# Comparing minibinder designs against a DUF302 protein

The target is a DUF302 domain-containing protein from Streptosporangiaceae.

Target sequence: MPVDTQQVIDYLSKLGNELESRRFSVLLSTAKGRPHFLTVINPAAPALSENVMALPDAKGVLWFWFPWRTAITPASDIVAAADRVERVLAEVGRPAS

Starting binder sequence: SGKEEHVMKHWREFKSYVKQGLKSEFQTIMAMEALSKTITLLKYLEERDPELFKKFVEKIKAS

Predicted structure:
């Protein structure tokens, strides 16, 4: 079943733009012949990073997914997806200053 | 909780691949990556939030 590669790239790019506006670092990986994914990094704590993919569900609807096979939101809901990723990558605690 | 989702989901993915028996190179690589991510995140928590670190270590020991 063919996946619309340009649609995947477009949705990952939109999510990346939203996360950059929230001060995350992003890298969109679109090399031909390789899986497409968005790498999201919290620059204040780079250990807090994840890859996000856009993959169809059983009905063919594209969703964003975490690497642990959990769907985030439908890819059309960029704001909700960014909210979820932001919560996952949020800093905790602070070293003594 | 975003930290529980982040840390414990990688740990559970690791356990899932081990439960499958690591019968292929792909499953072994995926298990190693999930474990590596779990460790990286636990090191971060040990530095930044030791109480949350202890909580997740206990969850891992109980699982």
């Amino acid at each position: 079943m063919p996946v619309d590669t340009q649609q995947v790239i477009d949705y990952l790019s939109k999510l990346g733009n939203e996360l950059e506006s929230r001060r995350f670092s992003v890298l969109l990986s679109t090399a031909k012949g390789r899986p497409h994914f968005l790498t999201v990094i919290n620059p204040a704590a780079p250990a807090l990073s994840e890859n996000v993919m856009a993959l169809p569900d059983a009905k063919g609807v594209l969703w964003f997914w975490f690497p642990w096979r959990t769907a985030i939101t439908p890819a059309s809901d960029i704001v909700a997806a960014a909210d979820r990723v932001e919560r996952v990558l949020a800093e905790v605690g602070r070293p003594a200053s | 909780s975003g930290k529980e989702e982040h840390v414990m989901k990688h740990w559970r993915e690791f356990k899932s691949y081990v439960k499958q028996g690591l019968k292929s190179e792909f499953q072994t690589i995926m298990a190693m990556e999930a474990l590596s991510k779990t460790i990286t995140l636990l090191k971060y928590l040990e530095e930044r939030d030791p109480e949350l670190f202890k909580k997740f270590v206990e969850k891992i020991k109980a699982s």

Every structure and binding outcome here comes from computation, not from measurement.

## 1. E13L and R48N

The binder's Glu13 rests on target Trp68 and forms a salt bridge with Arg69, while its Arg48 pairs with target Glu91 and touches Val92 and Pro95. What happens to binding with E13L and R48N?

Predicted binding increases, and this design becomes the incumbent, the base for further mutations. Leu13 keeps Trp68 and Asn48 keeps Val92. Both salt bridges go, so they seem dispensable, though the contacts don't explain the gain.

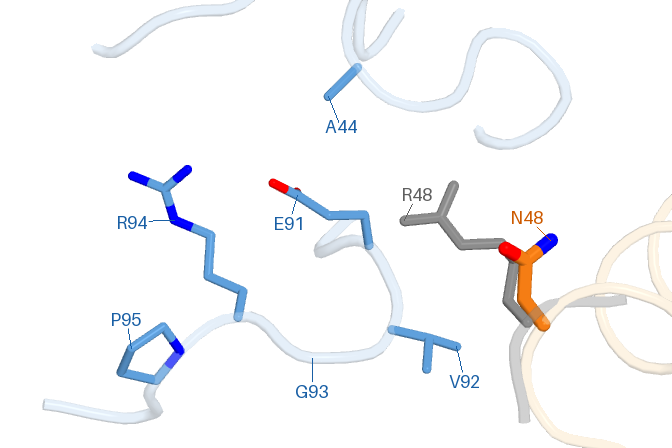
R48N near target Glu91, Val92 and Pro95, with the old side chain gray, the new one orange and the target's residues blue. Dashes in these pictures mark polar contacts in a single prediction; only those that persist from model to model count as bonds in the text.

## 2. K9Y

Lys9, on the binder's first helix, lies against target Trp68. Is there any benefit from K9Y?

None: it is a predicted liability, and the incumbent stays. The model finds no reliable placement for this binder. A rigid ring may fit beside Trp68 less easily than a flexible chain.

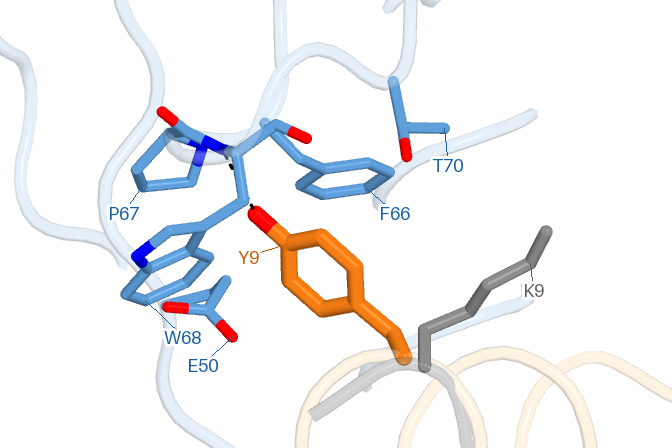
K9Y beside target Phe66, Pro67 and Trp68.

## 3. K3L

The binder's Lys3 touches target Leu48 and hydrogen-bonds to the backbone of Val88 and Ala90. What is the impact of K3L?

Negative, the model says, so Lys3 stays. Leucine only grazes the target, the binder shifts, and its Glu5 loses target Trp68 and Arg84. Contacts gained elsewhere apparently fail to compensate.

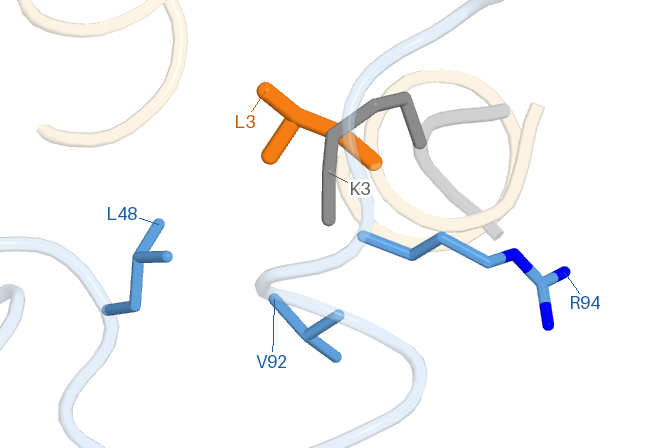
K3L near target Leu48, Val92 and Arg94, with the old binder laid onto the new pose.

## 4. H10Y

The binder's His10 hydrogen-bonds to target Glu50 and leans on Trp68. Briefly, what does H10Y do to binding?

It sharply impairs predicted binding and is dropped. No dependable pose emerges. Tyrosine's hydroxyl reaches farther than histidine's ring nitrogens, which may suit the spacing to Glu50 poorly.

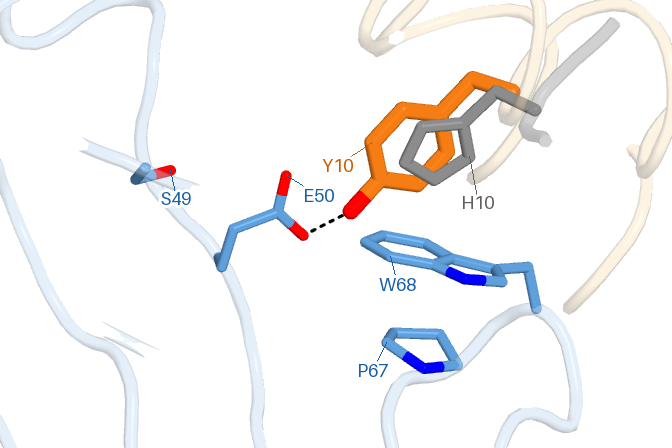
H10Y beside target Glu50, Pro67 and Trp68.

## 5. K3V

The binder's Lys3 still meets target Leu48 and the backbone of Val88 and Ala90. Suppose we introduce K3V: what happens?

Predicted binding increases greatly, giving a new incumbent. Val3 keeps Leu48 and gives up the hydrogen bonds. Since leucine fares worse here, compact shape probably matters more than hydrophobicity alone, but the contacts don't account for so large a gain.

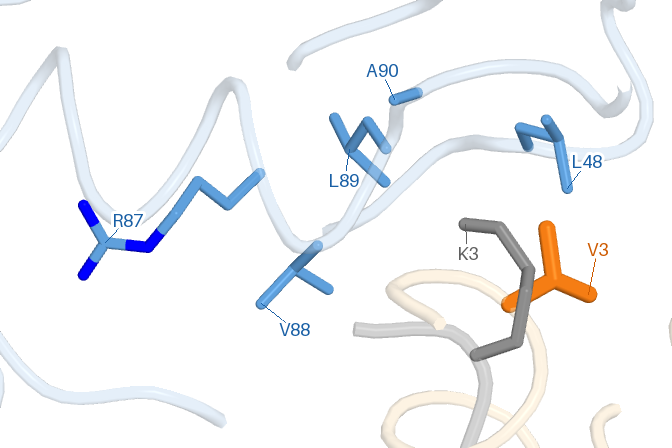
K3V among target Leu48, Val88 and Ala90.

## 6. K9N, L13I and Y17S

The binder's Lys9 and Leu13 both touch target Trp68, and its Tyr17 hydrogen-bonds to target Arg69. Any benefit from K9N, L13I and Y17S?

Neither benefit nor harm is predicted, so the incumbent stands. Asn9 and Ile13 still meet Trp68, while Ser17 has no lasting contact. The bond to Arg69 looks expendable, unless the mutations offset one another.

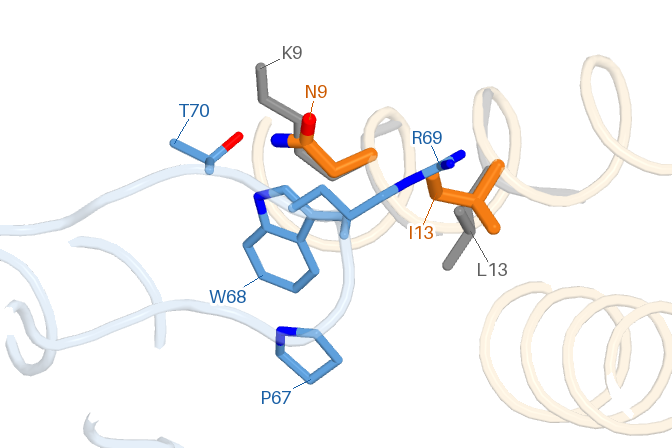
K9N and L13I near target Trp68 and Arg69.

## 7. K9V and Y44I

The binder's Lys9 touches target Trp68. On its second helix, Tyr44 covers target Ala45, Ala47, Leu48 and Val92 and hydrogen-bonds to the Val92 backbone. How would you describe the impact of K9V with Y44I?

Strongly negative in the model, with no trustworthy pose, and neither is kept. Isoleucine lacks tyrosine's broad face and hydroxyl, a plausible cause, although Val9 may also weaken the first helix.

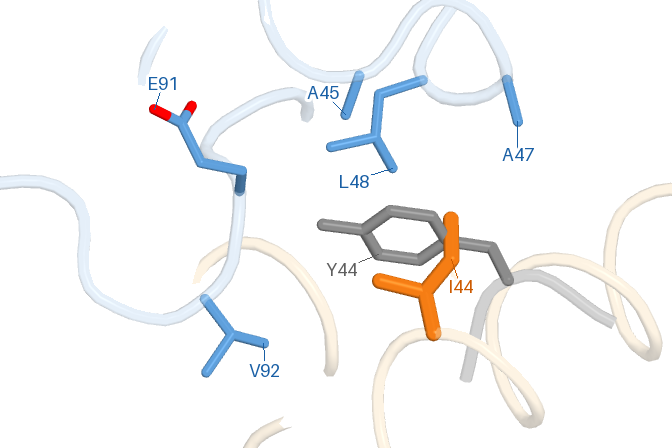
Y44I near target Ala45, Ala47, Leu48 and Val92.

## 8. E5Y, K9M and L13Q

The binder's Glu5 now only brushes target Arg84 and Val88, while its Lys9 and Leu13 sit against target Trp68. In short, what do E5Y, K9M and L13Q do to binding?

They improve it in the model, and all three carry forward. Tyr5 hydrogen-bonds to Trp68 and nestles against it and Val88. Met9 and Gln13 both touch Trp68, and Gln13 also bonds to the backbone of target Pro67. Spaced about a helical turn apart, they probably enclose the tryptophan better, though none can take sole credit.

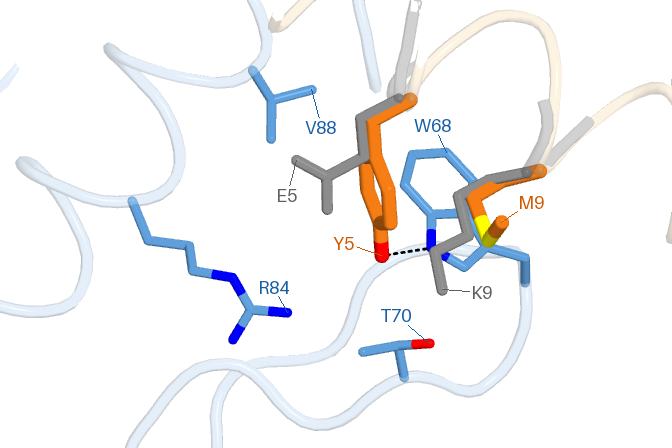
E5Y and K9M near target Trp68, Arg84 and Val88.

## 9. M9G, H10Y and F56I

The binder's Met9 and His10 touch target Trp68, with His10 also bonding to Glu50. Its third-helix Phe56 has no stable target contact. What happens with M9G, H10Y and F56I?

Predicted binding decreases steeply, and the incumbent stays. Tyr10 does reach Glu50, but Gly9 scarcely meets Trp68, and the binder's Tyr5 loses its hydrogen bond there. Ile56 remains off the interface. H10Y is harmful alone in design 4, so it probably contributes despite keeping its bond.

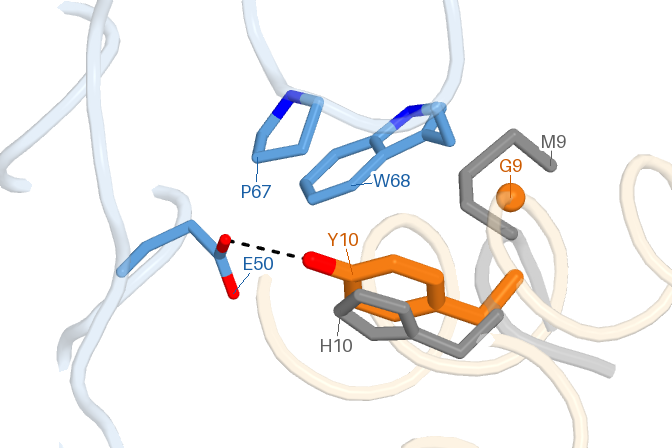
H10Y and M9G beside target Glu50, Pro67 and Trp68.

## 10. H6F and Q13I

The binder's His6 hydrogen-bonds to target Glu50 and touches Trp68 and Val88; its Gln13 meets target Trp68 and the Pro67 backbone. Is anything gained from H6F and Q13I?

No, the pair is a large predicted liability, leaves the pose uncertain and is discarded. Neither new side chain can hydrogen-bond. Isoleucine at position 13 is tolerated in design 6, so suspicion falls mainly on Phe6.

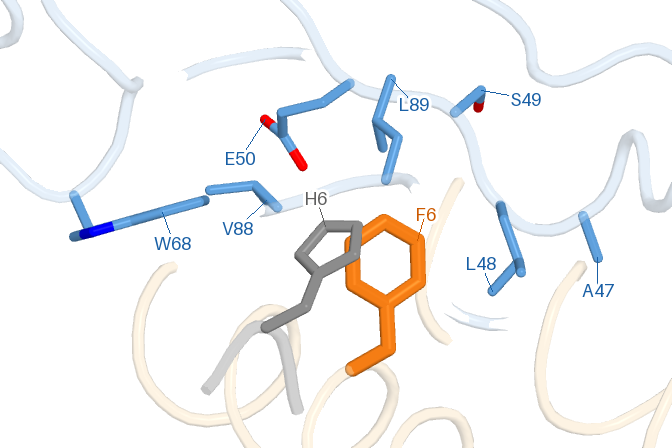
H6F among target Glu50, Trp68 and Val88.

## 11. Y44H and D49Y

The binder's Tyr44 spans target Ala45, Ala47, Leu48 and Val92, and its loop residue Asp49 also touches Val92. What impact do Y44H and D49Y have?

A negative one is predicted, so both are set aside. His44 holds Ala47 and Leu48 but loses Ala45 and Val92. Tyr49 hydrogen-bonds to target Glu91 and the Val92 backbone, which may only partly make up for the shorter ring at position 44.

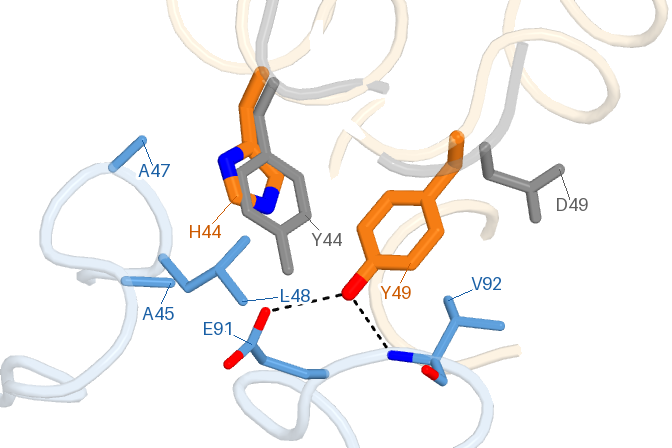
Y44H and D49Y near target Ala47, Leu48, Glu91 and Val92.

## 12. T40L, Y44V and N48V

Along the binder's second helix, Thr40 touches target Ala47, Asn48 touches target Val92, and Tyr44 reaches both. Briefly, how do T40L, Y44V and N48V affect binding?

They severely impair it in the model, which cannot settle on a pose, and the incumbent holds. Aliphatic side chains may be poor substitutes for tyrosine's reach and hydrogen bond, though the three effects can't be separated.

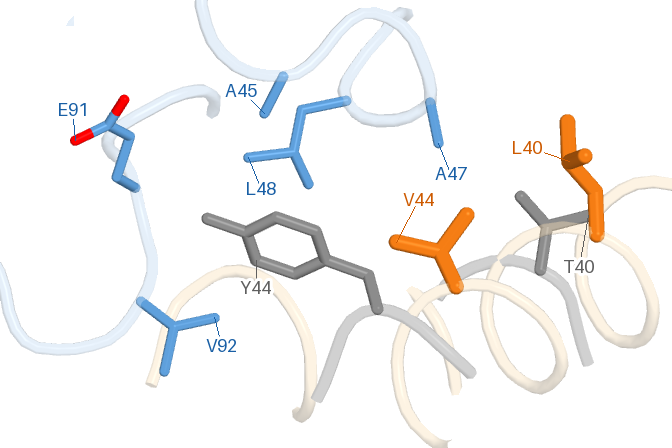
Y44V and T40L near target Ala45, Ala47, Leu48 and Val92.

## 13. G2K

Gly2, at the start of the binder's first helix, lightly brushes target Arg87 and Val88. If we introduce G2K, what happens?

Predicted binding falls a long way, and glycine stays. With no reliable pose, the cause is a guess: lysine may crowd the site or be repelled by Arg87, or the backbone may need glycine's flexibility.

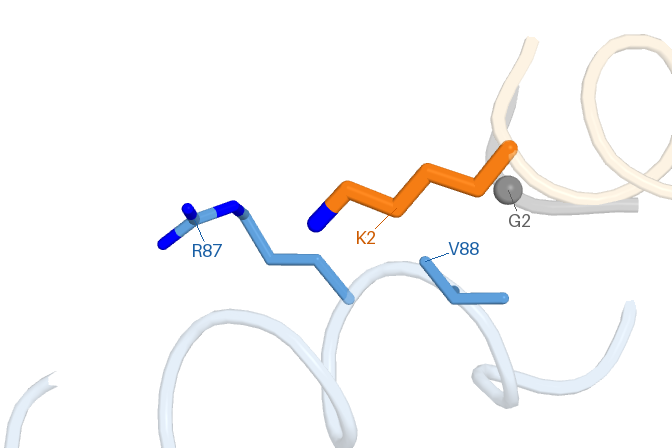
G2K near target Arg87 and Val88, with the variant laid onto the earlier design's pose.

## 14. V3K, Y5E and M9G

The binder's Val3 touches target Leu48, its Tyr5 engages Trp68 and Val88, and its Met9 lies on Trp68. Do V3K, Y5E and M9G bring any benefit?

None: the model counts them a liability, and they are dropped. Lys3 regains its backbone hydrogen bonds and Glu5 its salt bridge to target Arg84, but Gly9 hardly reaches Trp68. Those polar links seem worth less than the packing they replace.

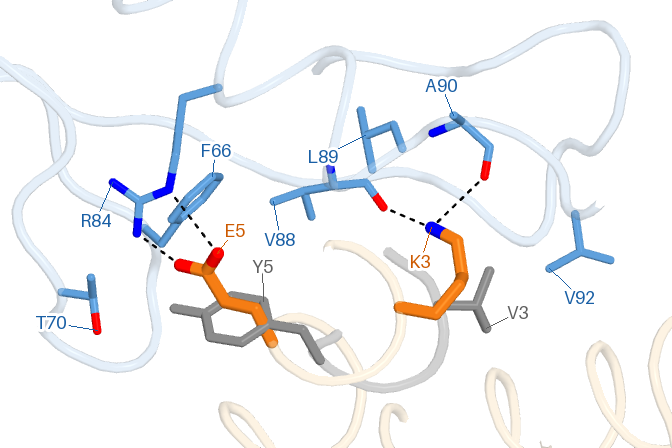
Y5E and V3K near target Arg84, Val88 and Ala90.

## 15. M9Q

The binder's Met9 rests against target Trp68. How would you describe the impact of M9Q?

Negligible, by prediction, so methionine stays. Gln9 touches Trp68 too, suggesting that a flexible chain of similar length serves whether or not its tip is polar.

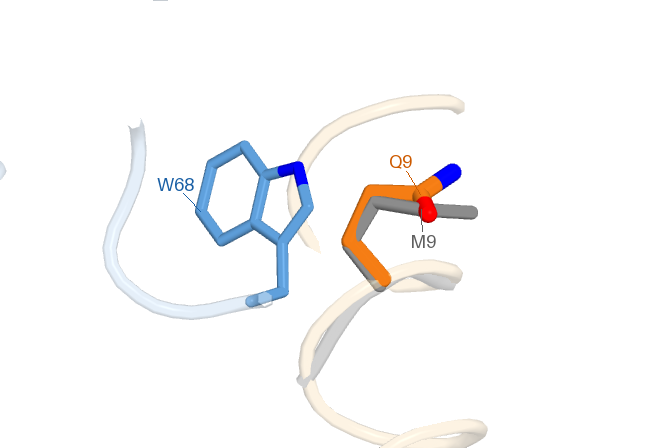
M9Q beside target Trp68.

## 16. Y5I and L41F

The binder's Tyr5 bonds to target Trp68 and touches Val88, while its Leu41 only skims target Ala47 and Leu48. In brief, what do Y5I and L41F do?

They greatly impair predicted binding, yield no convincing pose and are not kept. Ile5 lacks the ring and hydroxyl that engage Trp68, and Phe41 may crowd its neighbours. Either could be responsible.

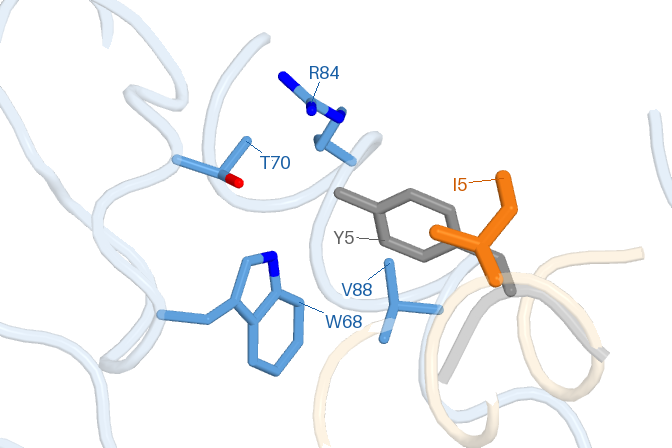
Y5I near target Trp68, Arg84 and Val88.

## 17. H10M, Q13D and Y44M

The binder's His10, Gln13 and Tyr44 hydrogen-bond to the target's Glu50, Pro67 backbone and Val92 backbone, respectively. What happens on introducing H10M, Q13D and Y44M?

Predicted binding decreases drastically, the pose is unresolved, and the incumbent remains. Each mutation removes a hydrogen-bond donor, so both helices may lose their footing at once.

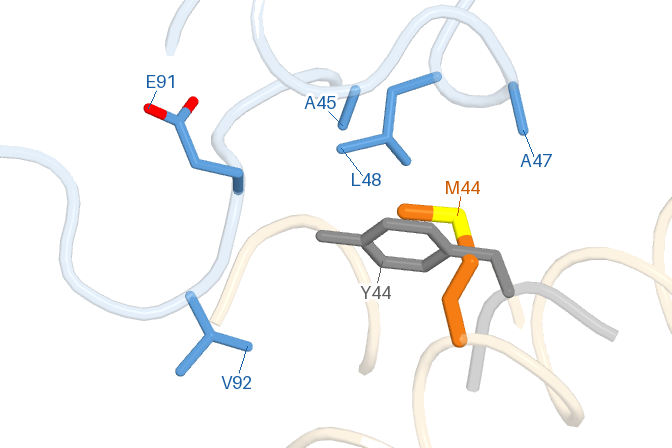
Y44M near target Ala45, Ala47, Leu48 and Val92.

## 18. H6K and H10V

The binder's His6 and His10 each bond to target Glu50 and lean on Trp68. Any binding benefit from H6K and H10V?

None: they are a major predicted liability, give no credible pose and are rejected. Lysine could in principle pair with Glu50, but charge alone seems not to replace rings that both hydrogen-bond and pack.

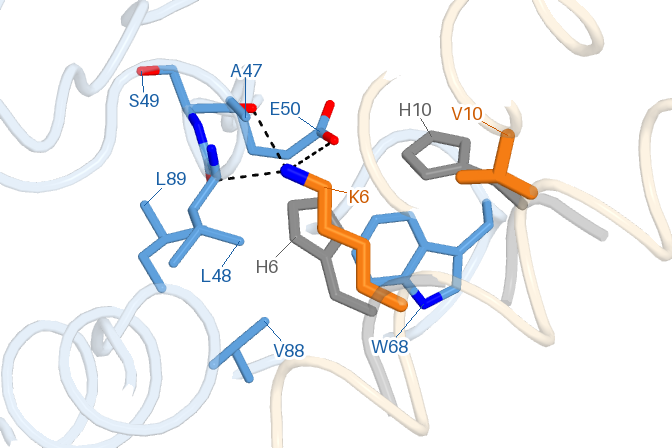
H6K and H10V near target Glu50, Trp68 and Val88.

## What this target wants from a binder

Design 8 is the best overall. It differs from the start by K3V, E5Y, K9M, E13Q and R48N, and is predicted to bind far better, with a confidently modelled interface.

Final binder sequence: SGVEYHVMMHWRQFKSYVKQGLKSEFQTIMAMEALSKTITLLKYLEENDPELFKKFVEKIKAS

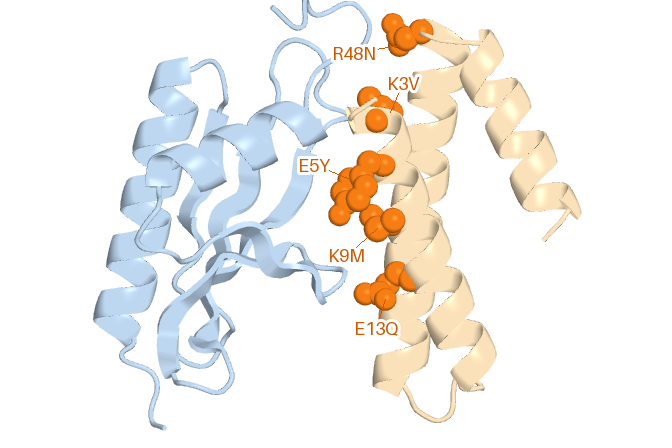
The final complex, with the target pale blue, the binder pale orange and the side chains that differ from the start as orange spheres.

The predictions favor a first helix that surrounds target Trp68, with histidines at binder positions 6 and 10 also bonding to target Glu50. They favor a compact valine at binder position 3, against target Leu48, and a tyrosine at 5, against Trp68 and Val88. Binder positions 9 and 13 are more forgiving: methionine or glutamine serves at 9, and glutamine at 13 adds a bond to the target backbone.

On the second helix, they favor Tyr44, which links the target's Ala45 to Leu48 loop with Val92, flanked by the binder's Thr40 and Asn48. Every design replacing the binder's His6, His10 or Tyr44 fares worse, though only His10 is tested alone.

They argue against lysine at binder position 2, leucine at 3, and tyrosine or probably glycine at 9. Salt bridges to target Arg69, Arg84 and Glu91 appear optional. What the predictions reward most consistently is close packing by rings that also make a hydrogen bond.